A phenylalanine projects from a loop of the target, a transcriptional regulator of competence genes from Pseudomonadota (TfoX/Sxy family). Two helices of an 81-residue minibinder close around its ring, within a site rich in arginines.

Target sequence: MSVVSARELALDFAERIKTLGAISVSRFFGGAGLVVAGVQFGFVMKGSLYLRVNDKTRPNFEALGAAPFTYAGRTDKVTVATYYEAPCDVVDDPDELGRWANEAHCAALAARQRSRSAKRG

Starting binder sequence: KKFIIRKLRKLLREAERLKKEIIAEGNEKNRKIIKQANMLIDMLKDALKEPGYSEEDLENVYEELKEFYDYIARKFKAANQ

Computed backbone of the complex, before any changes:
């Protein structure tokens, strides 16, 4: 049930984000992932858009009062500091949404490259 | 699809081993890192139990969870250096 709702919202975001070319929507636990060229840069869960961050971009989210993704799993409530909720002012502004999504995609690419290099190196 | 399932099972075993290592260190400041390891383990188990994931979905889930594993391992190493 929540996966279907998350997918619909994710498809809406995928259509509104104009800066990244074709965005596909994947199933991602209780939500829906936003993926470009096989790299997830964001996801929708429980009605909110979350965007990938790194140490360079996280302060921009925090300056606008955005909080990191927090998940209540079976055992604990856990903060996942690699994803932050997109600020309302960003979500409501198509130009800002495009810019912040592009930065999230850059952060996701860098993280994928670091993970690939560490595993092989 | 069988290949990605094996990768997910291997990552689950690695995550469980990492959690045991973090607990064995006995450092109180690792409390948050242990909670993150628990979440990673739960997410891996959920992914392995869900029959509705396509191979492409599972490949994406694997990459995200591998990155989460690497993040946890780095935080553990940094906190105990």
């Amino acid at each position: 049930m929540s996966v279907v709702s998350a997918r619909e919202l994710a498809l809406d975001f995928a259509e509104r984000i104009k800066t990244l070319g074709a965005i596909s929507v994947s199933r991602f636990f209780g939500g829906a992932g936003l993926v470009v060229a096989g790299v997830q840069f964001g996801f929708v869960m429980k009605g909110s858009l979350y965007l990938r961050v790194n140490d360079k971009t996280r302060p921009n989210f925090e300056a606008l009062g955005a909080a990191p993704f927090t998940y209540a799993g079976r055992t604990d409530k856990v903060t996942v500091a690699t994803y932050y909720e997109a600020p309302c002012d960003v979500v409501d502004d198509p130009d800002e949404l495009g810019r912040w999504a592009n930065e999230a995609h850059c952060a996701a690419l860098a993280a994928r490259q670091r993970s690939r290099s560490a595993k092989r190196g | 699809k069988k290949f990605i399932i094996r990768k997910l099972r291997k990552l689950l075993r690695e995550a469980e081993r990492l959690k045991k290592e973090i607990i064995a260190e006995g450092n109180e400041k690792n409390r948050k890192i242990i909670k993150q390891a628990n979440m990673l383990i739960d997410m891996l188990k959920d992914a392995l139990k869900e029959p509705g994931y396509s191979e492409e979905d599972l490949e994406n889930v694997y990459e995200e969870l591998k990155e989460f594993y690497d993040y946890i391992a780095r935080k553990f190493k940094a906190a105990n250096q």

All structures and binding effects described here are computed predictions, not measurements.

The ring belongs to target Phe29, and binder Met43, Ala47, Val61 and Leu65 surround it. Each step mutates the reference, the best design so far, beginning with the starting binder. Mutated residues always belong to the binder, and the partners they touch belong to the target.

## Step 1: Glu50Asp, Asp57Asn, Glu64Thr

Glu50, in a binder loop, and Asp57, in helix 3, both hold target Arg27. Further along helix 3, Glu64 lies against Phe28 and Gln40, hydrogen-bonds to Tyr83 and pairs with Arg112. Owing to these mutations, the complex is predicted to weaken greatly.

Asp50 keeps a salt bridge to Arg27, but Asn57 turns to Ser26, Thr64 retains only Phe28, and the binder shifts. Losing several polar contacts together may explain the cost.

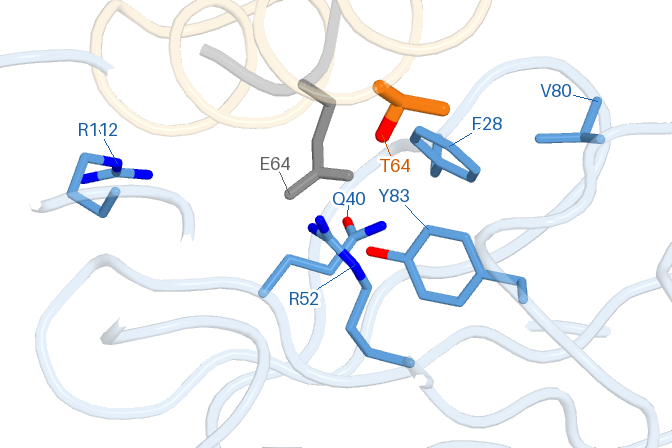
Glu64Thr, with the old side chain in gray, the new one in orange, and target residues including Phe28, Tyr83 and Arg112 in blue. Here and below, any dashes link polar atoms that lie close in one sampled model; the text follows the consensus of the predictions, so the two can differ.

## Step 2: Glu50Met, Asp57Asn, Glu67Gln

Three acids become neutral: the two at target Arg27, and Glu67 in helix 3, which bridges Arg52 and Arg112. The combination probably impairs binding severely.

Met50 rests on Phe29, Asn57 only grazes the target, and Gln67 hydrogen-bonds to Arg52. This basic surface seems to need the negative charge that is removed.

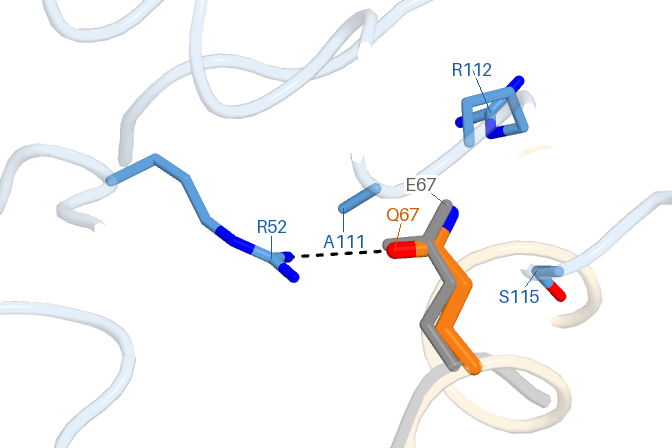
Glu67Gln beside target Arg52, Ala111, Arg112 and Ser115.

## Step 3: Lys35Leu, Asn60Ala, Glu63Gln

Lys35, in helix 2, touches target Asp76. In helix 3, Asn60 hydrogen-bonds to Ser26 and Gln40, while Glu63 pairs with Arg112 and Arg116. The predicted effect on binding: a large impairment.

Leu35 and Ala60 hardly reach the target, and Gln63 touches Arg112 without either salt bridge. The polar losses may add up.

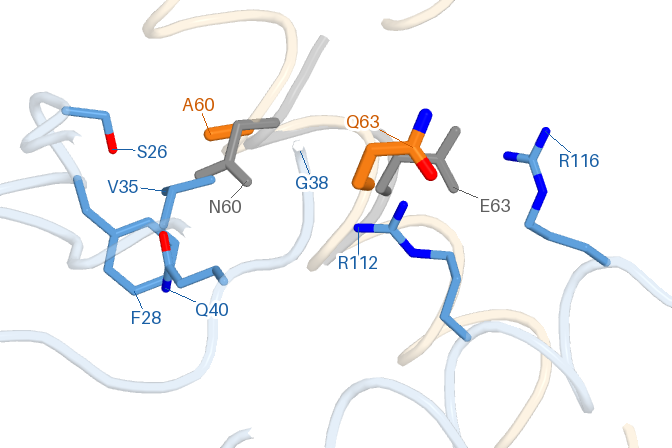
Asn60Ala and Glu63Gln near target Ser26, Gln40, Arg112 and Arg116.

## Step 4: Asp46Glu, Glu64Lys

Asp46, in helix 2, forms a salt bridge with target Arg74, as Glu64 does with Arg112. With these mutations, the modelled complex weakens sharply.

No reliable binding arrangement emerges, so new contacts cannot be read. Repulsion between Lys64 and the nearby target arginines is a plausible cause.

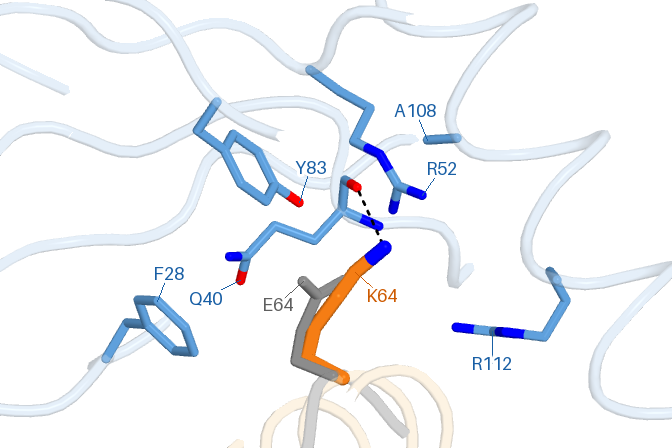
Glu64Lys among target Phe28, Arg52, Tyr83 and Arg112.

## Step 5: Glu63Asp, Glu64Tyr

Both glutamates pair with target Arg112, and Glu63 also reaches Arg116. These replacements probably make little difference to binding.

Asp63 keeps the Arg116 bridge, and Tyr64 lies against Phe28 and Tyr83. Aromatic packing may offset the lost pairing with Arg112. Binder Asn60 also gives up both hydrogen bonds, which suggests they are dispensable here.

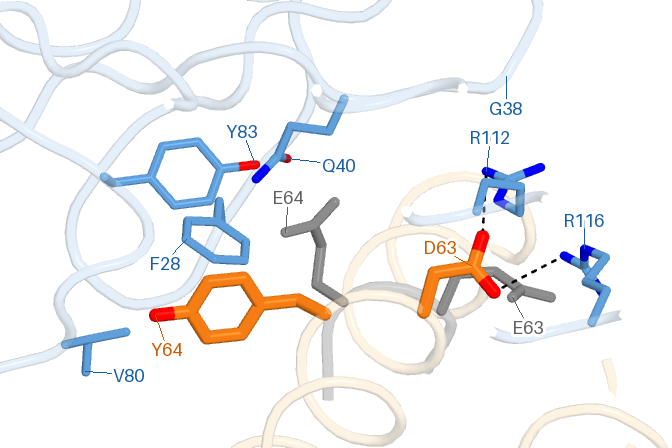
Glu64Tyr and Glu63Asp with target Phe28, Tyr83, Arg112 and Arg116.

## Step 6: Ala47Tyr, Glu64Trp

Large rings replace Ala47, which touches target Phe29 from helix 2, and Glu64, which touches Phe28. The expected result: much weaker binding.

Tyr47 hydrogen-bonds to the Phe29 backbone, and Trp64 keeps all the glutamate's partners except Arg112. These contacts do not explain the loss, although crowding is possible.

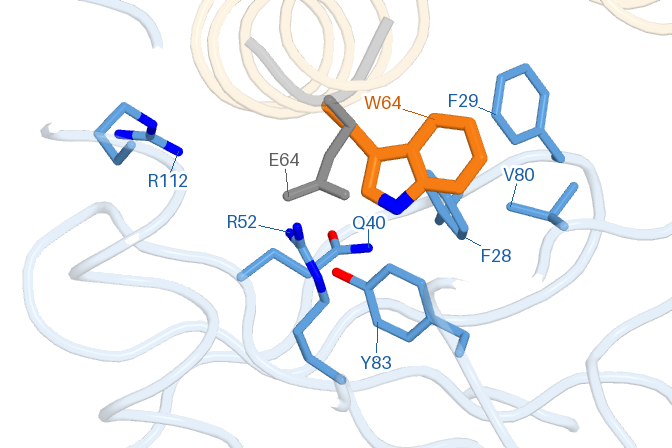
Glu64Trp beside target Phe28, Phe29, Gln40 and Tyr83.

## Step 7: Lys35Trp, Ala47Tyr, Tyr53Glu

Lys35 meets target Asp76, and Ala47 meets Phe29. Tyr53, in the binder loop, leans on Arg27 and hydrogen-bonds to the Phe29 backbone. Owing to the three mutations, the complex is expected to weaken greatly.

The binder finds no dependable placement. Adding bulk at position 47 while removing the loop's ring may spoil the fit around Phe29.

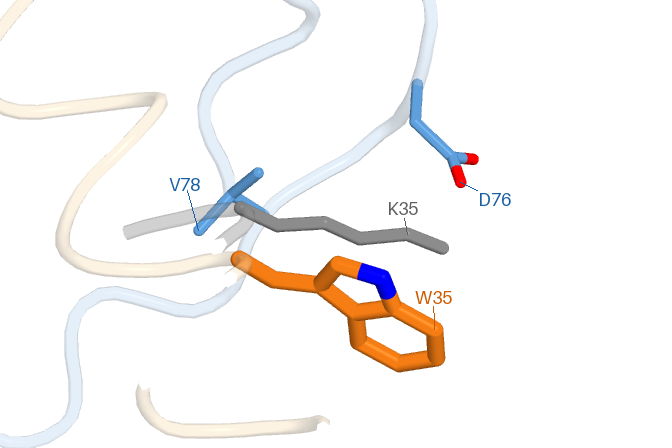
Lys35Trp next to target Asp76 and Val78.

## Step 8: Asp46Glu, Tyr53Arg, Arg74Tyr

Asp46 pairs with target Arg74, Tyr53 covers Arg27, and the binder's own Arg74 sits near the like-charged target Arg114. This set probably impairs binding.

Glu46 reaches Phe29 and target Tyr71, while Tyr74 makes no lasting contact. Arg53 loses the backbone hydrogen bond and brings positive charge beside Arg27, which may outweigh any relief near Arg114.

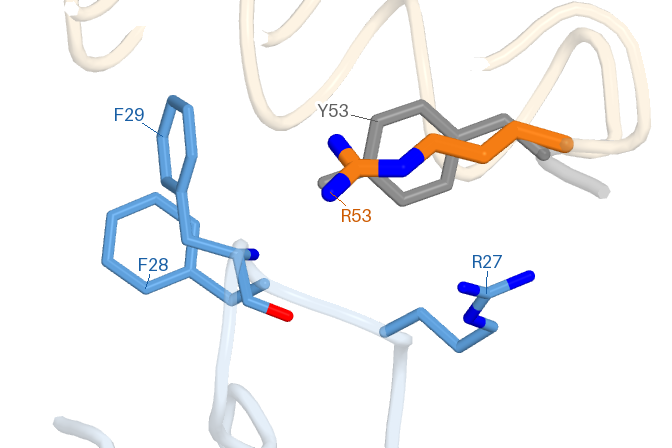
Tyr53Arg with target Arg27, Phe28 and Phe29.

## Step 9: Lys35Met, Tyr62Arg, Glu64Gly

Lys35 touches target Asp76, Tyr62 in helix 3 hydrogen-bonds to Lys119, and Glu64 fills the space by Phe28. The outcome for binding: a probable severe impairment.

The position of the binder becomes uncertain. Glycine offers no side chain for packing and tends to loosen helices, and the added arginine may suit this basic surface poorly.

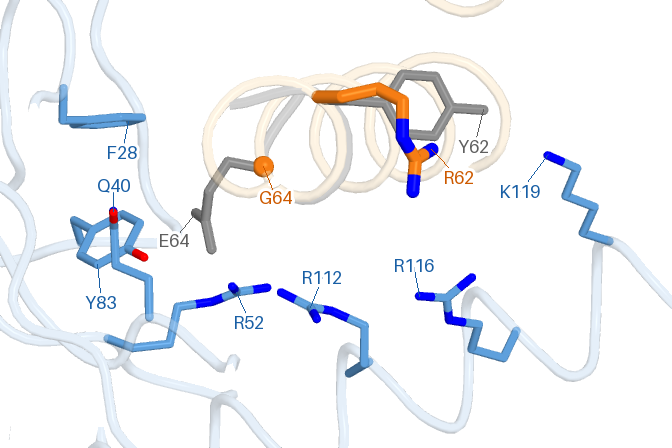
Glu64Gly and Tyr62Arg, laid onto the reference pose, near target Phe28, Arg112 and Lys119.

## Step 10: Lys35Phe, Met39Ile

In helix 2, Lys35 contacts target Asp76, and Met39 rests on target Tyr71 and Val78. With both mutated, the predicted complex holds about as well as before.

Ile39 keeps both partners, while Phe35 only brushes the surface. One hydrophobic side chain apparently stands in for another at position 39, and a few new contacts nearby bring no clear gain.

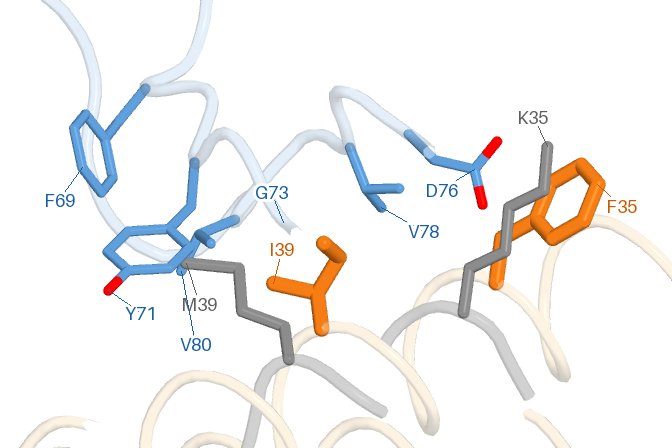
Met39Ile and Lys35Phe facing target Tyr71, Asp76 and Val78.

## Step 11: Glu64Pro, Phe68Leu

Glu64 sits against target Phe28 and Gln40, and Phe68, one turn later, skims Val80. These mutations probably impair binding heavily.

Pro64 keeps only Phe28, Leu68 has no stable partner, and binder Asn60 and Glu63 release Gln40 and Arg112, respectively. Proline lacks the backbone hydrogen that a helix needs, so it may disturb its neighbours.

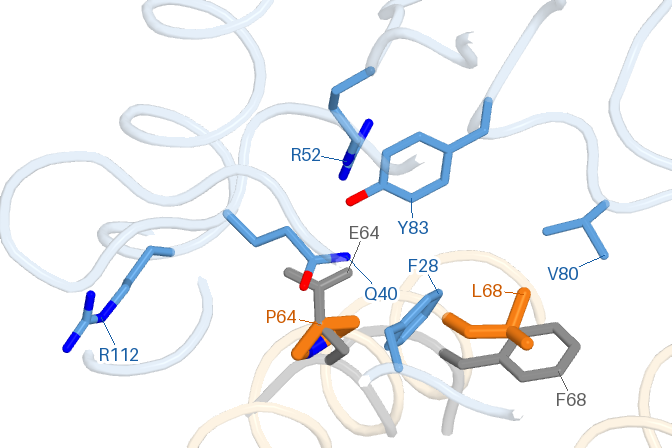
Glu64Pro and Phe68Leu near target Phe28, Gln40, Val80 and Tyr83.

## Step 12: Glu64Ser, Lys66Met

Glu64 engages target Phe28, Gln40, Tyr83 and Arg112, whereas Lys66, on the same helix, scarcely reaches Ser115. The effect on binding: probably a wash.

Ser64 touches only Phe28, but Met66 meets Lys119, and binder Glu67, Phe68 and Asp70 gain packing that may compensate. Since threonine keeps the same lone contact, the lost Glu64 contacts alone seem unlikely to explain step 1.

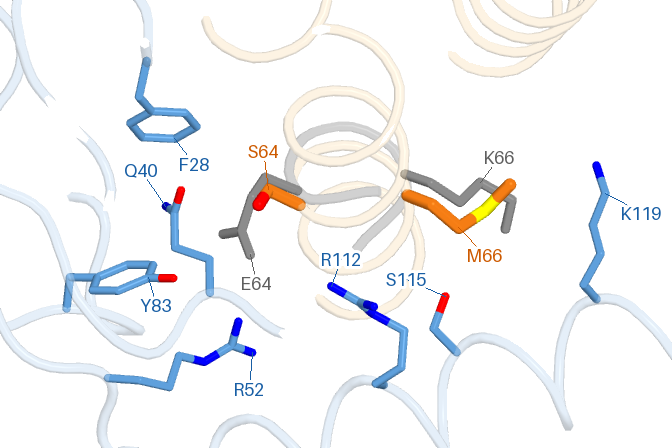
Glu64Ser and Lys66Met with target Phe28, Arg112, Ser115 and Lys119.

## Step 13: Lys35Ile, Asp57Glu

Lys35 lies against target Asp76, and Asp57 hydrogen-bonds to the Arg27 backbone. After these mutations, the computed complex is about as strong as the reference.

Ile35 makes little contact. Glu57 preserves the backbone bond and touches Ser26 and Arg27, suggesting that either acid serves here.

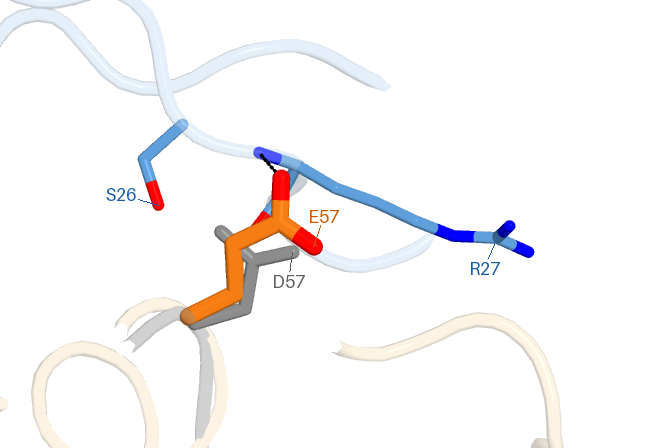
Asp57Glu beside target Ser26 and Arg27.

## Step 14: Asp57Gln, Asn60His

Asp57 holds the target strand at Arg27, while Asn60 bonds to Ser26 and Gln40. Mutating the pair probably impairs binding.

His60 settles against Val35 and Gly38, and Gln57 nearly loses touch with the strand. Glutamine is about the size of the tolerated glutamate, so charge may matter at position 57, although His60 could share the blame.

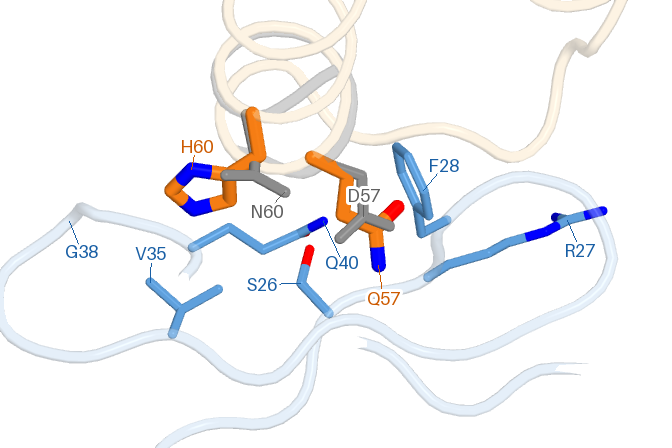
Asn60His and Asp57Gln near target Ser26, Arg27, Val35 and Gly38.

## Step 15: Ala47Leu, Tyr53Arg, Glu64Arg

Ala47 touches target Phe29, Tyr53 rests on Arg27, and Glu64 pairs with Arg112. The prediction for binding: a large impairment.

No trustworthy docking results. Both new arginines would face target arginines, making repulsion a likely contributor.

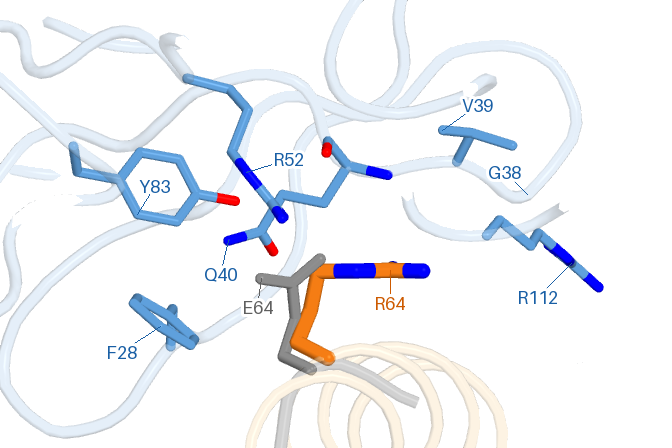
Glu64Arg among target Phe28, Gln40, Arg52 and Arg112.

## Step 16: Asp46Glu, Tyr53Trp, Glu63Gln

Asp46 bridges to target Arg74, Tyr53 spans Arg27 and Phe29, and Glu63 pairs with Arg112 and Arg116. With these mutations, the complex keeps roughly its predicted strength.

Trp53 lies on Arg27 and Phe29, Glu46 touches Phe29, and Gln63 hydrogen-bonds to Arg112. Another aromatic ring seems acceptable at position 53, and the Glu63 salt bridges appear replaceable. The starting binder is still the reference.

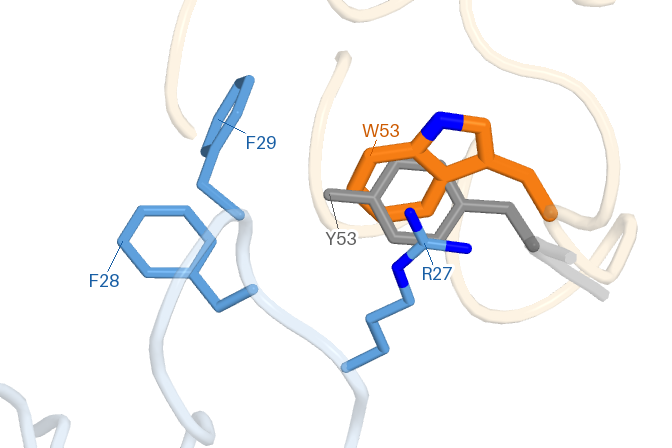
Tyr53Trp with target Arg27, Phe28 and Phe29.

## Step 17: Glu25Val, Glu50Asp

Glu25, in helix 1, has no regular target partner, while Glu50 both packs against and pairs with Arg27. These mutations probably improve binding, and both pass into the new reference.

Val25 remains out of contact, and Asp50 keeps the salt bridge. The hydrogen bond to target Ser26 moves from binder Asn60 to Asp57. The shorter acid may let this region settle differently, but the contacts give no clear explanation, and neither mutation is tested alone.

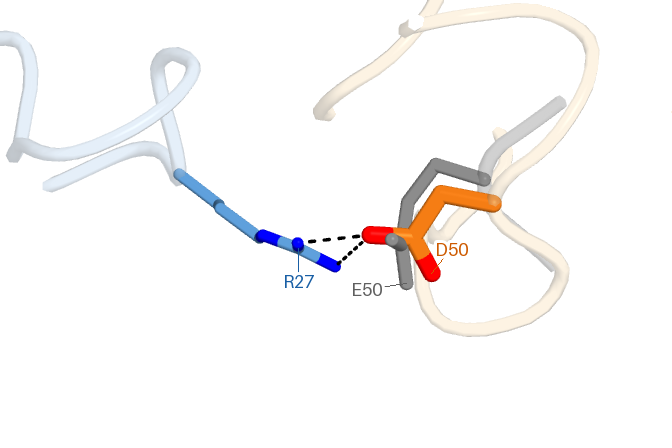
Glu50Asp beside target Arg27.

## Step 18: Ala47Glu, Asp57Arg, Arg74His

In the new reference, Ala47 touches target Phe29, Asp57 bonds to Ser26 and Arg27, and binder Arg74 lies near Arg114. The effect on binding: a probable steep decline.

Glu47 hardly meets Phe29, and His74 has no lasting partner. Arg57 puts like charge against Arg27, which loses its contacts with binder Asp50 and Tyr53. Disruption of this cluster is the likeliest cause.

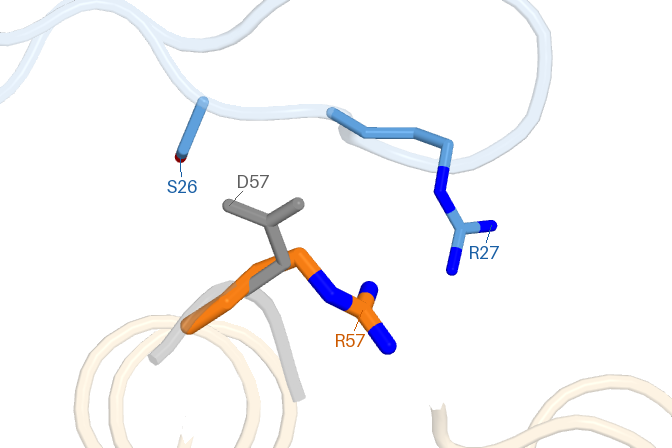
Asp57Arg next to target Ser26 and Arg27.

## Step 19: Met39Phe, Glu63Asp, Lys66Glu

In the reference, Met39 covers target Tyr71, Val78 and Val80, Glu63 pairs with Arg112, and Lys66 grazes Ser115. Owing to these mutations, the complex is predicted to strengthen, and all three are kept.

Each new residue has the same partners as before, while binder Ala47 loses contact with Phe29. Phe39 may fill the hydrophobic patch better, and Glu66 may complement the target's positive charge, but their contributions cannot be separated.

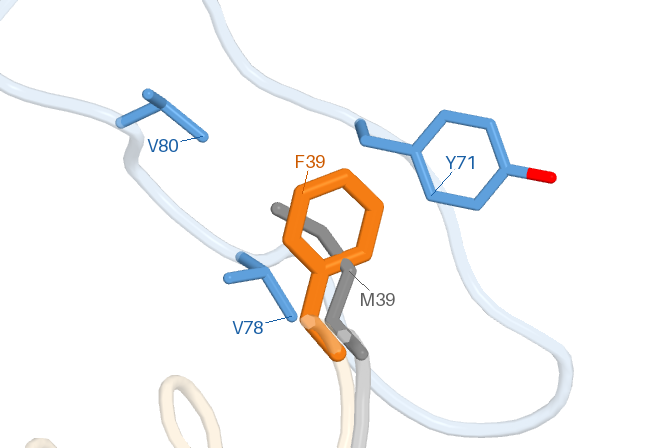
Met39Phe facing target Tyr71, Val78 and Val80.

## What the target wants

The best design comes from step 19 and carries Glu25Val, Met39Phe, Glu50Asp, Glu63Asp and Lys66Glu. It is predicted to bind far better than the starting binder, with a confidently modelled interface.

Final binder sequence: KKFIIRKLRKLLREAERLKKEIIAVGNEKNRKIIKQANFLIDMLKDALKDPGYSEEDLENVYDELEEFYDYIARKFKAANQ

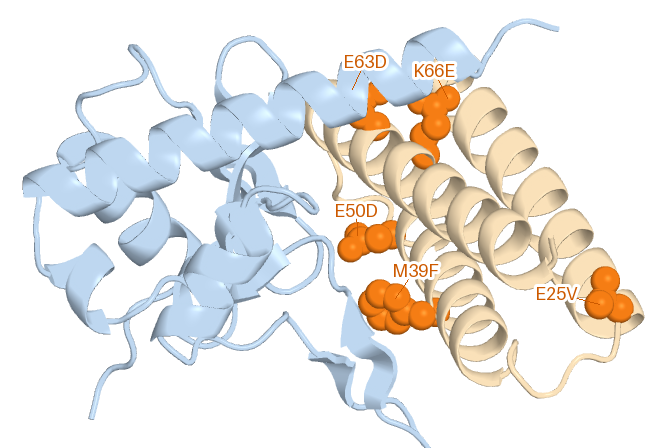
The whole final complex, with the target in pale blue, the binder in pale orange, and side chains that differ from the start as orange spheres.

The predictions favor hydrophobic packing in two places. Binder Met43, Val61 and Leu65 enclose target Phe29, although no step varies them. Position 39 covers target Tyr71, Val78 and Val80, and accepts methionine, isoleucine or, as in the best design, phenylalanine.

Around these patches, the predictions favor acids facing the target's arginines. Target Arg27 is best served by acids at binder positions 50 and 57, with tyrosine or tryptophan at 53. Binder Asp63 and Glu67 engage Arg112, and Glu67 also holds Arg52. Position 64 rests on Phe28 and remains glutamate, though designs with tyrosine or serine there fare about as well.

The predictions disfavor positive charge at binder positions 53, 57 and 64, loss of the acid at 57, proline or glycine at 64, and larger residues in place of Ala47. Threonine and tryptophan at 64 also appear only in designs predicted to bind much more weakly. Because every step combines mutations, each of these preferences is an inference from the pattern across designs.